# Antibody substitutions against a putative pre-16S rRNA nuclease

The target is a putative pre-16S rRNA nuclease from a candidate division Zixibacteria bacterium.

Target sequence: MLTVLMLHMANGLRIYLRMRIMAIDFGTKKIGLAFTDPTLSFVSRTLTLRVKSEKEAAQKAVEFVSSEDVHKIILGYPLNDDGTKSEMTHRVEDFRKRLEQLVDIEIEYSDERYTSEEAEKYLHQMGKSIKGNKNRIDAISAALILNDYLGEQRR

Starting antibody Fv, numbered sequentially along each chain: VH: EVQLLESGGGLVQPGGSLRLSCAASGFTFIDFLDSWVRQAPGKGLEWVSAIIVLSGYTYYADSVKGRFTISRDNSKNTLYLQMNSLRAEDTAVYYCVKLYGKIDGSLGDYERSWGRGTTVTVSS VL: QSVLTQPPSVSEAPGQRVTIACSGSSSNIEGGIVSWYQQLPGKAPTLLIYYNDERASGVSDRFSGSKSGTSASLAISGLQSEDEADYYCAARVNKSPYEVFGGGTKVTVL

Here is the predicted structure of the unmutated complex.
Amino acid sequence: MLTVLMLHMANGLRIYLRMRIMAIDFGTKKIGLAFTDPTLSFVSRTLTLRVKSEKEAAQKAVEFVSSEDVHKIILGYPLNDDGTKSEMTHRVEDFRKRLEQLVDIEIEYSDERYTSEEAEKYLHQMGKSIKGNKNRIDAISAALILNDYLGEQRR
Amino acid sequence: EVQLLESGGGLVQPGGSLRLSCAASGFTFIDFLDSWVRQAPGKGLEWVSAIIVLSGYTYYADSVKGRFTISRDNSKNTLYLQMNSLRAEDTAVYYCVKLYGKIDGSLGDYERSWGRGTTVTVSS
Amino acid sequence: QSVLTQPPSVSEAPGQRVTIACSGSSSNIEGGIVSWYQQLPGKAPTLLIYYNDERASGVSDRFSGSKSGTSASLAISGLQSEDEADYYCAARVNKSPYEVFGGGTKVTVL
């Protein structure tokens, strides 16, 4: 409430409520993050964070919510191919609960069953070695999640 | 730093065709958006076309829709603009513009690179 | 013809300050993000300002950008002869893969 009111500054000042969307590709050792540009036009930033726990992953992700003016999170939802839940699906659900305790912004699941495979295909098509770029897969996967979300909004 | 080199410009008669290429050198971590922007002699900048690299979706200015086709060859990291049914008003320097992420995923936003341009002249 | 309106030219003596206005609408400048480009004679454009008021890497702090309502502004302080160029504002509108440009402003150093 106070932060939102301070962002709604007096007439003639910039309004910060028109802000980025962040996608998360959750993992137990690393998380991939991707961000839209402020106009919500395309993916404009990605990174990978190494984490020691789900608690640390949530804390680091939340730091970006504030610093990058994020108003919505797209959280990858890793179902089995047949649409049933996996152990990772349950970990993502627990991770969501941690995020909800730390921020009061919208969190939406997005199907990520194939994003790691698509990220490897992207690297291959660009002539990049998978072996030399393994630590970038999570960032590319997060970018693919976010790009798919943006494509759905344009339809 | 990514360097961009356009090629394929030249003199062509109205109704003719040309294919522009833009070769990128240097490593990008991830490419976000590739665009063509043109500048007619003595005039300002005009956006022509864009492709969202991750999805392959393409976009065109109304003045070129139906005549121009943007595409990429990812294995060559090369952007193309196929220009058909050229008109005198298509005469311009054509720049490619690449928006991309840094190699290390730094906290900053995307980088923006412009090529040096290639000249297209449509004249009888 | 340009979507964004800029003065065709501005002039000032060395060391002075110039300001270039860029007028748009609620659907582009107000609802979007403004960039500024410098184009030196015979060269390709280069980015000066992005996200309304952020300087691109290596750009002197003599350049500053601002945005208010449907208008944006580029200021050049301490004007130098190497600042003679054409300057373009551009706006990326919400959910758009392209930028709309101003008509350009020629800066002359007297």

Every structure and binding outcome here is a computed prediction, not a measurement.

## Heavy-chain Ser106Gly

Q: How would you rate Ser106Gly, in CDR-H3, as a change to binding?

A: Harmful, the prediction says. Neither residue holds a steady target contact, and nearby heavy-chain Tyr110 loses its packing against target Phe42. Glycine may loosen the loop. The starting sequence remains the working design.

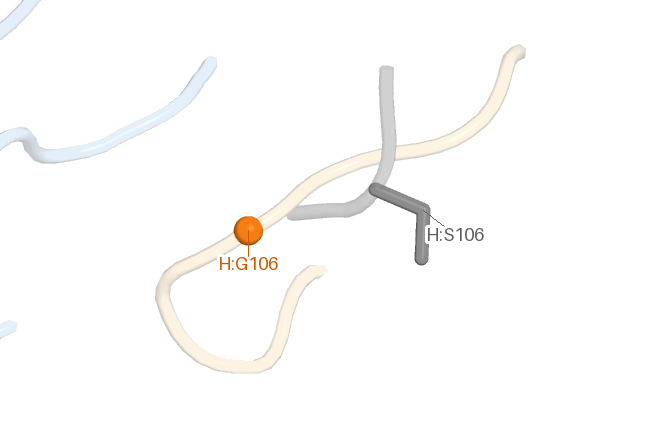
Heavy-chain Ser106Gly, with old side chains gray, new ones orange and target residues blue in the close-ups, though none is near enough here. Throughout, dashed lines are the polar contacts of just the one model drawn; some don't hold up in repeat predictions, and the text doesn't count them.

## Heavy-chain Leu107Gln

Q: Would Leu107Gln, in CDR-H3, hurt how this antibody sticks to the target?

A: No, it is actually predicted to help. Leucine lies against target Arg45, Leu47 and Phe64, its backbone bonded to Arg45. Glutamine instead hydrogen-bonds to the backbone of target Ser44, while heavy-chain Gly105 picks up a bond to Arg45. An amide may suit this strand's available backbone groups. Gln107 joins the working design.

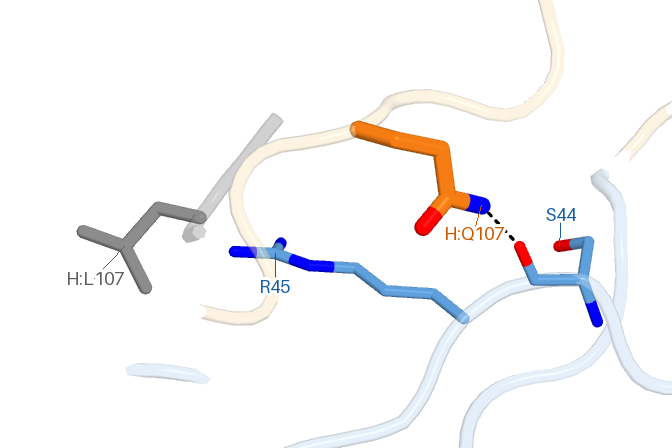
Heavy-chain Leu107Gln by target Ser44 and Arg45, with the old binder laid onto the new pose.

## Heavy-chain Ile30Leu/Ile52Leu, light-chain Gly31Tyr/Gly32His

Q: True or false: relative to the working design, these substitutions would favor binding.

A: False; they are predicted to disfavor it strongly and are dropped. Heavy-chain Leu30 trades target Ile140 for Thr46, and Leu52 stays on target Phe42. In CDR-L1, Tyr31 loses glycine's backbone bond to target Arg18, while His32 meets target Thr39. Larger residues may distort this loop, but no substitution is isolated.

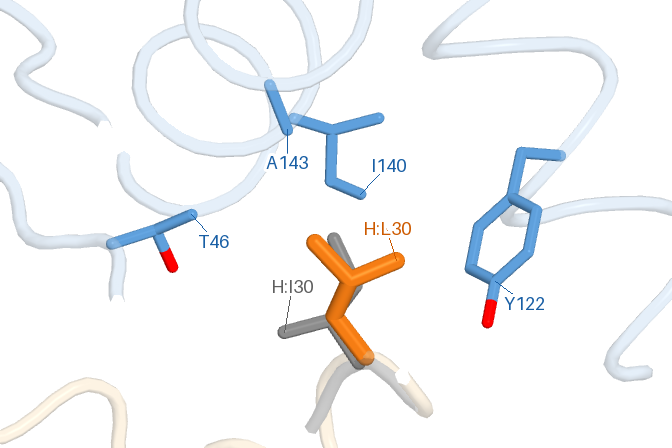
Heavy-chain Ile30Leu with target Thr46, Tyr122, Ile140 and Ala143.

## Light-chain Glu30Gly

Q: How does Glu30Gly fare against the working design?

A: About equally, by prediction. This CDR-L1 glutamate only grazes target Leu17, and glycine only grazes target Tyr16, so little seems at stake. Glu30 stays.

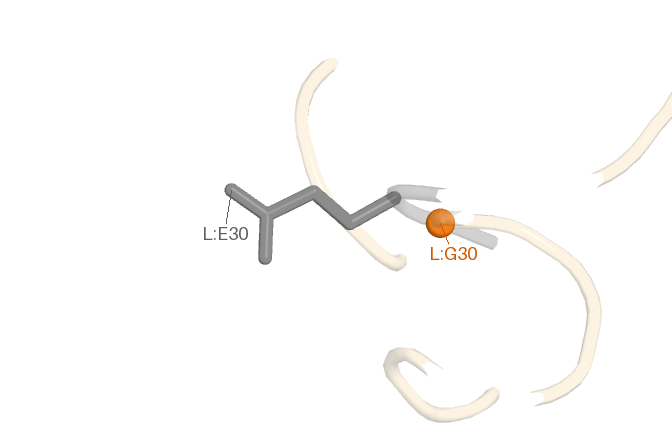
Light-chain Glu30Gly, with no target residue near enough to draw.

## Light-chain Gly32Tyr

Q: Does Gly32Tyr, in CDR-L1, leave binding intact?

A: No, it severely impairs predicted binding, so glycine stays. Neither residue contacts the target steadily, but heavy-chain Gly105 loses its bond to target Arg45, and heavy-chain Asp109 its salt bridge to target Arg20. Bulk here may disturb how neighboring loops settle.

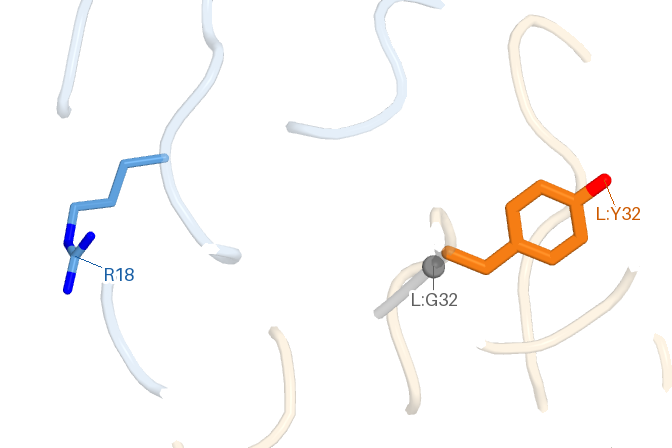
Light-chain Gly32Tyr with target Arg18.

## Heavy-chain Phe29Tyr

Q: How would you rate Phe29Tyr, in CDR-H1?

A: Beneficial, according to the prediction. Phenylalanine sits among target Thr46, Arg136, Ala139 and Ile140. Tyrosine keeps the packing on Arg136 and Ile140 and hydrogen-bonds to both the side chain and backbone of Thr46. The hydroxyl appears to find polar partners while the ring stays seated. Tyr29 is carried forward.

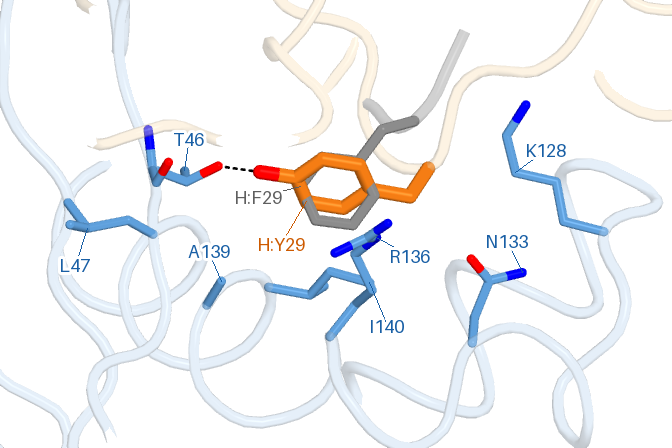
Heavy-chain Phe29Tyr with target Thr46, Arg136, Ala139 and Ile140.

## Heavy-chain Ile30Phe/Leu54Gln/Leu99Trp/Ser106Asp

Q: Would these substitutions, spanning all three heavy-chain CDRs, hurt binding?

A: Yes, they are predicted to hurt badly and are discarded. Phe30 gains target Thr46 and Ala143 but loses Ile140. Gln54 leaves target Val43 and hydrogen-bonds to Asn147. Trp99 stays on target Phe42, and Asp106 bonds through its backbone to target Arg45. However, heavy-chain Tyr29 loses a bond to target Thr46 and its packing on Ile140, perhaps crowded by its larger neighbor, though the cause is not isolated.

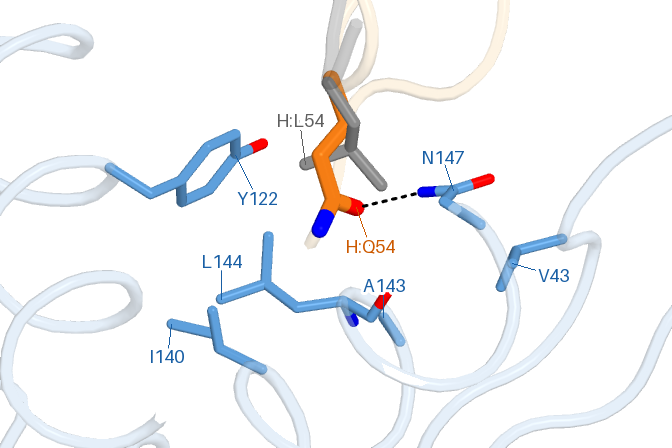
Heavy-chain Leu54Gln with target Val43, Tyr122, Ala143, Leu144 and Asn147.

## Heavy-chain Ser106Gly alongside Tyr29 and Gln107

Q: True or false: in the present working design, Ser106Gly would favor binding.

A: False; it is again expected to disfavor binding. Serine only brushes target Arg45 and Leu47, yet without it heavy-chain Gly105 and Gly108 lose backbone bonds to Arg45, and heavy-chain Ile103 loses one to target Arg136. Serine, which stays, probably helps shape the loop.

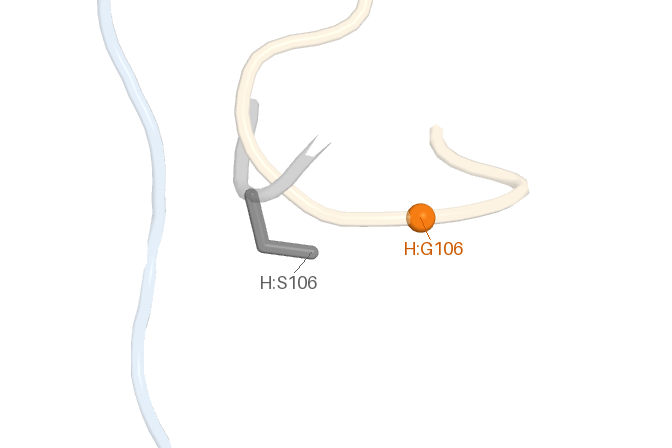
Heavy-chain Ser106Gly, with the old binder laid onto the new pose and no target residue close enough to draw.

## Heavy-chain Gly105Pro

Q: How does Gly105Pro, in CDR-H3, fare against the working design?

A: Far worse, by prediction. Proline exchanges glycine's backbone bond to target Arg45 for one to Thr48 and rests against target Leu47 and Arg136. Meanwhile, heavy-chain Phe32 comes off target Phe42, and heavy-chain Asp109 loses target Arg20. Proline's restricted backbone may redirect the loop. Glycine stays.

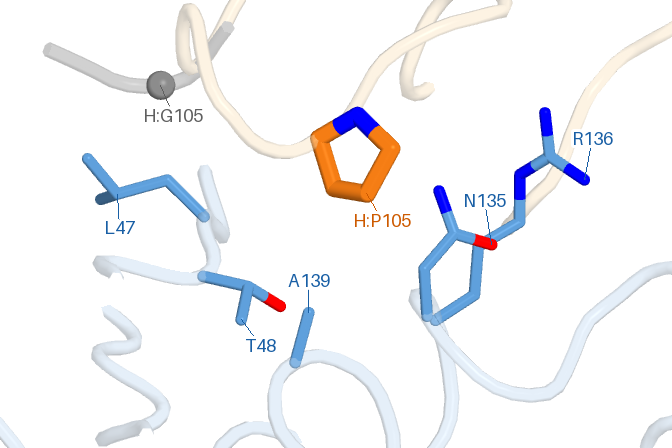
Heavy-chain Gly105Pro by target Leu47, Thr48 and Arg136, with the old binder laid onto the new pose.

## Heavy-chain Arg112Val, light-chain Ile33Thr/Arg92Gln/Asn94Phe

Q: Does this combination leave binding intact?

A: Yes, and it improves predicted binding. In CDR-L3, Arg92 forms a salt bridge with target Asp37 and leans on Phe42, whereas Gln92 hydrogen-bonds to target Asp37, Thr39 and Ser41. Phe94 covers target Thr39 and Leu40, where asparagine makes only glancing contact. Light-chain Thr33 keeps isoleucine's contacts with target Pro38 and Thr39, and heavy-chain position 112 has no steady contact either way. A closer fit to this target loop may explain the gain, but the credit belongs to the group. All four enter the working design.

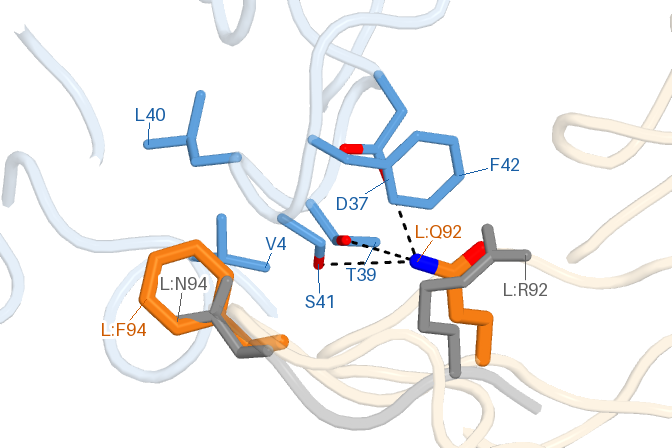
Light-chain Arg92Gln/Asn94Phe with target Asp37, Thr39, Leu40, Ser41 and Phe42.

## Heavy-chain Ile30Met/Ser55Asp, light-chain Tyr51Trp/Phe94Leu

Q: How would you rate this set as a change to binding?

A: Neutral, the prediction suggests, and it is not kept. Heavy-chain Met30 adds packing on target Thr46, and Asp55 hydrogen-bonds to target Asn147. Light-chain Trp51 reaches target Arg20 but gives up tyrosine's bond to target Ser44, while Leu94 loses target Leu40. Gains and losses may cancel.

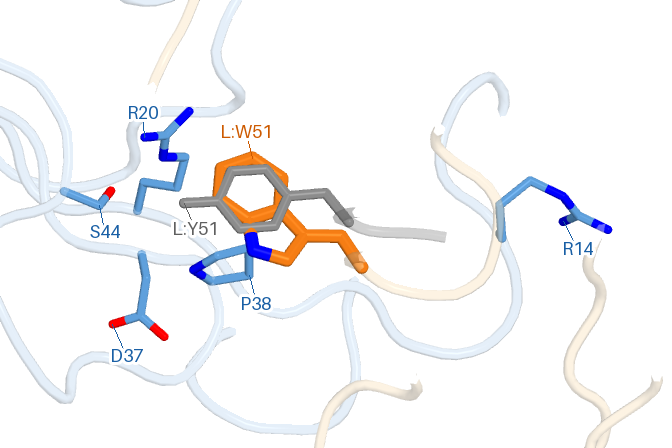
Light-chain Tyr51Trp with target Arg20, Asp37, Pro38 and Ser44.

## Heavy-chain Tyr57Glu, light-chain Glu30Gly/Phe94Leu/Ser96Thr

Q: Would these substitutions hurt how the antibody sticks?

A: No, no real effect is predicted. In CDR-H2, Glu57 replaces packing on target Arg154 with a salt bridge. Light-chain Leu94 loses target Thr39 and Leu40, Thr96 preserves the backbone bond to target Ser41, and position 30 still has no steady partner. The charge pair may offset the lost packing. The working design is unchanged.

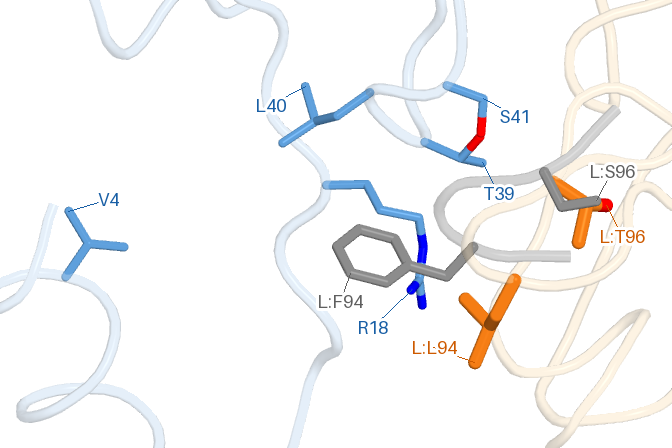
Light-chain Phe94Leu/Ser96Thr with target Arg18, Thr39, Leu40 and Ser41.

## Light-chain Glu30Leu

Q: True or false: Glu30Leu would favor binding.

A: False; predicted binding is essentially unaffected. Neither side chain engages the target steadily, so leucine presumably has nothing to bury itself against. Glu30 remains.

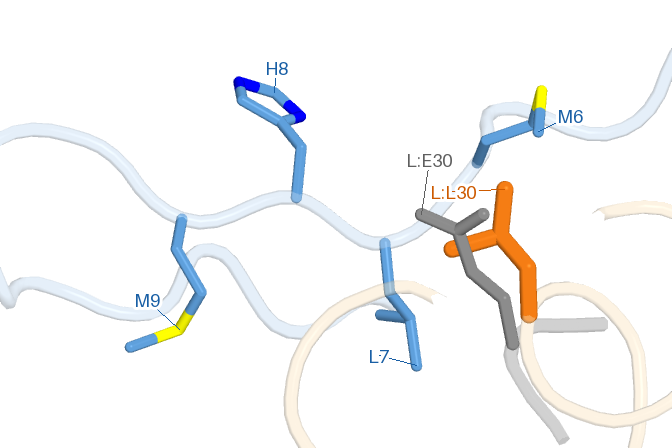
Light-chain Glu30Leu with target Met6, Leu7, His8 and Met9.

## Heavy-chain Phe32Glu

Q: Briefly, how does Phe32Glu, in CDR-H1, fare against the working design?

A: It is predicted to fare far worse. The ring lies along target Phe42, Val43, Ser44, Arg45 and Thr46. Glutamate holds none of these contacts, and the antibody shifts on the target. A carboxylate is costly to bury and probably cannot replace that broad nonpolar face. Phe32 stays.

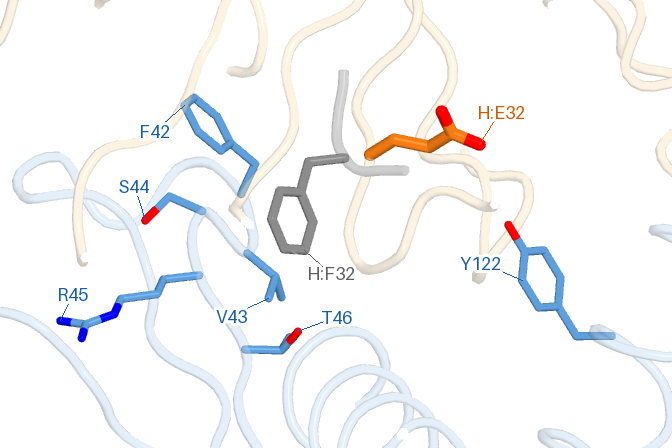
Heavy-chain Phe32Glu with target Phe42 through Thr46 and Tyr122.

## Heavy-chain Leu54Asn/Lys102Pro, light-chain Thr33Asn/Phe94Leu

Q: Do these substitutions leave binding intact?

A: No, they impair predicted binding and are set aside. Heavy-chain Leu54 fits against target Val43, Tyr122 and Asn147, whereas asparagine only skims that area, and Pro102 loses a faint contact with target Arg136. Light-chain Asn33 loses target Thr39, and Leu94 loses target Thr39 and Leu40. Thinner packing across both chains is a plausible cause.

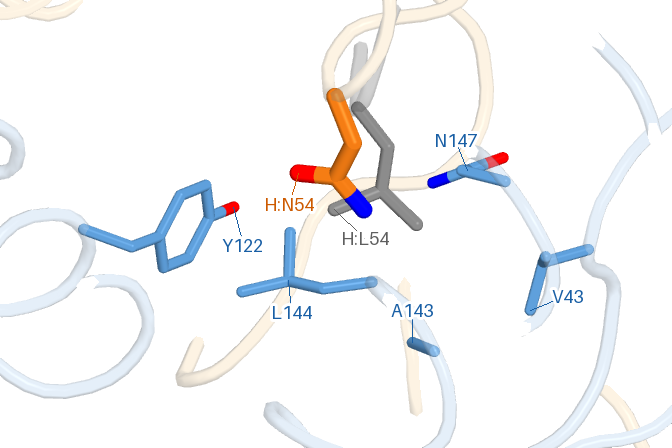
Heavy-chain Leu54Asn with target Val43, Tyr122, Ala143 and Asn147.

## Heavy-chain Leu54Ile

Q: How would you rate Leu54Ile, in CDR-H2?

A: Neutral, as modelled. Isoleucine still rests on target Asn147 but loses the backbone bond to it, along with packing on target Val43 and Tyr122. The contacts do not explain why this costs so little. Leucine is retained.

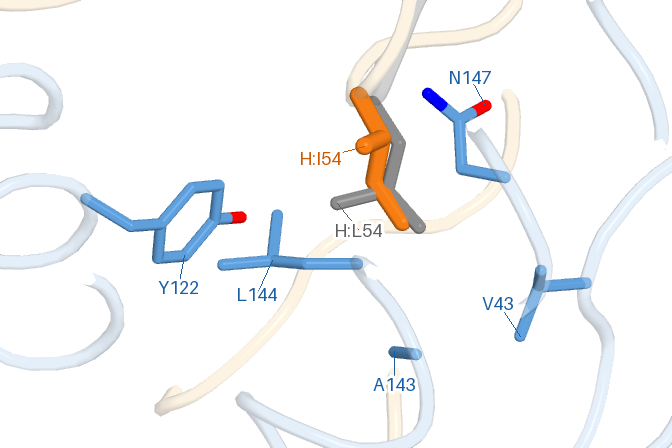
Heavy-chain Leu54Ile with target Val43, Tyr122 and Asn147.

## Heavy-chain Tyr29Val/Leu33Gln/Val53Leu/Lys102Asn

Q: Would these substitutions hurt binding?

A: Yes, they are predicted to hurt and are not adopted. Val29 lacks tyrosine's bonds to target Thr46 and scarcely reaches target Arg136 and Ile140. Gln33 loses most of leucine's contact with target Phe42. Positions 53 and 102 give up only faint contacts, with target Met126 and Arg136. The first two losses look the likelier causes, though neither is tested alone.

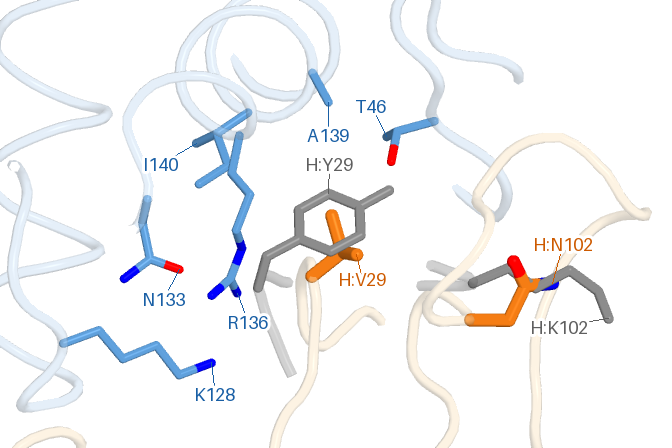
Heavy-chain Tyr29Val/Lys102Asn with target Thr46, Arg136 and Ile140.

## What this target wants from a binder

The best design carries heavy-chain Phe29Tyr/Leu107Gln/Arg112Val and light-chain Ile33Thr/Arg92Gln/Asn94Phe. It is predicted to bind far better than the start, with a confidently modelled interface.

Final sequence: VH: EVQLLESGGGLVQPGGSLRLSCAASGFTYIDFLDSWVRQAPGKGLEWVSAIIVLSGYTYYADSVKGRFTISRDNSKNTLYLQMNSLRAEDTAVYYCVKLYGKIDGSQGDYEVSWGRGTTVTVSS VL: QSVLTQPPSVSEAPGQRVTIACSGSSSNIEGGTVSWYQQLPGKAPTLLIYYNDERASGVSDRFSGSKSGTSASLAISGLQSEDEADYYCAAQVFKSPYEVFGGGTKVTVL

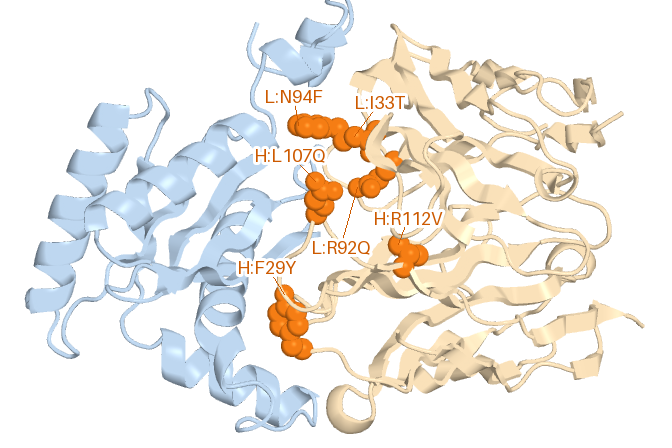
The final complex, with the target pale blue, the binder pale orange and side chains that differ from the start as orange spheres.

The predictions favor a binder that follows the target's loop and strand from Asp37 to Thr46. On the heavy chain, that means an aromatic ring at 32, tyrosine at 29 to link target Thr46 with the helix bearing Arg136 and Ile140, and glutamine over leucine at 107. Nonpolar heavy-chain residues 33, 52 and 99 surround target Phe42, while leucine or isoleucine serves at heavy-chain 54.

On the light chain, the favored combination includes a hydrogen-bonding glutamine at 92 and phenylalanine at 94, though neither is tested alone. Light-chain position 30 tolerates quite different side chains.

The predictions disfavor glutamate at heavy-chain 32, bulk at light-chain 32, and proline at 105 or glycine at 106 in the heavy chain, where CDR-H3 presents its backbone to target Arg45. Even residues with little contact of their own appear worth preserving when they position their neighbors.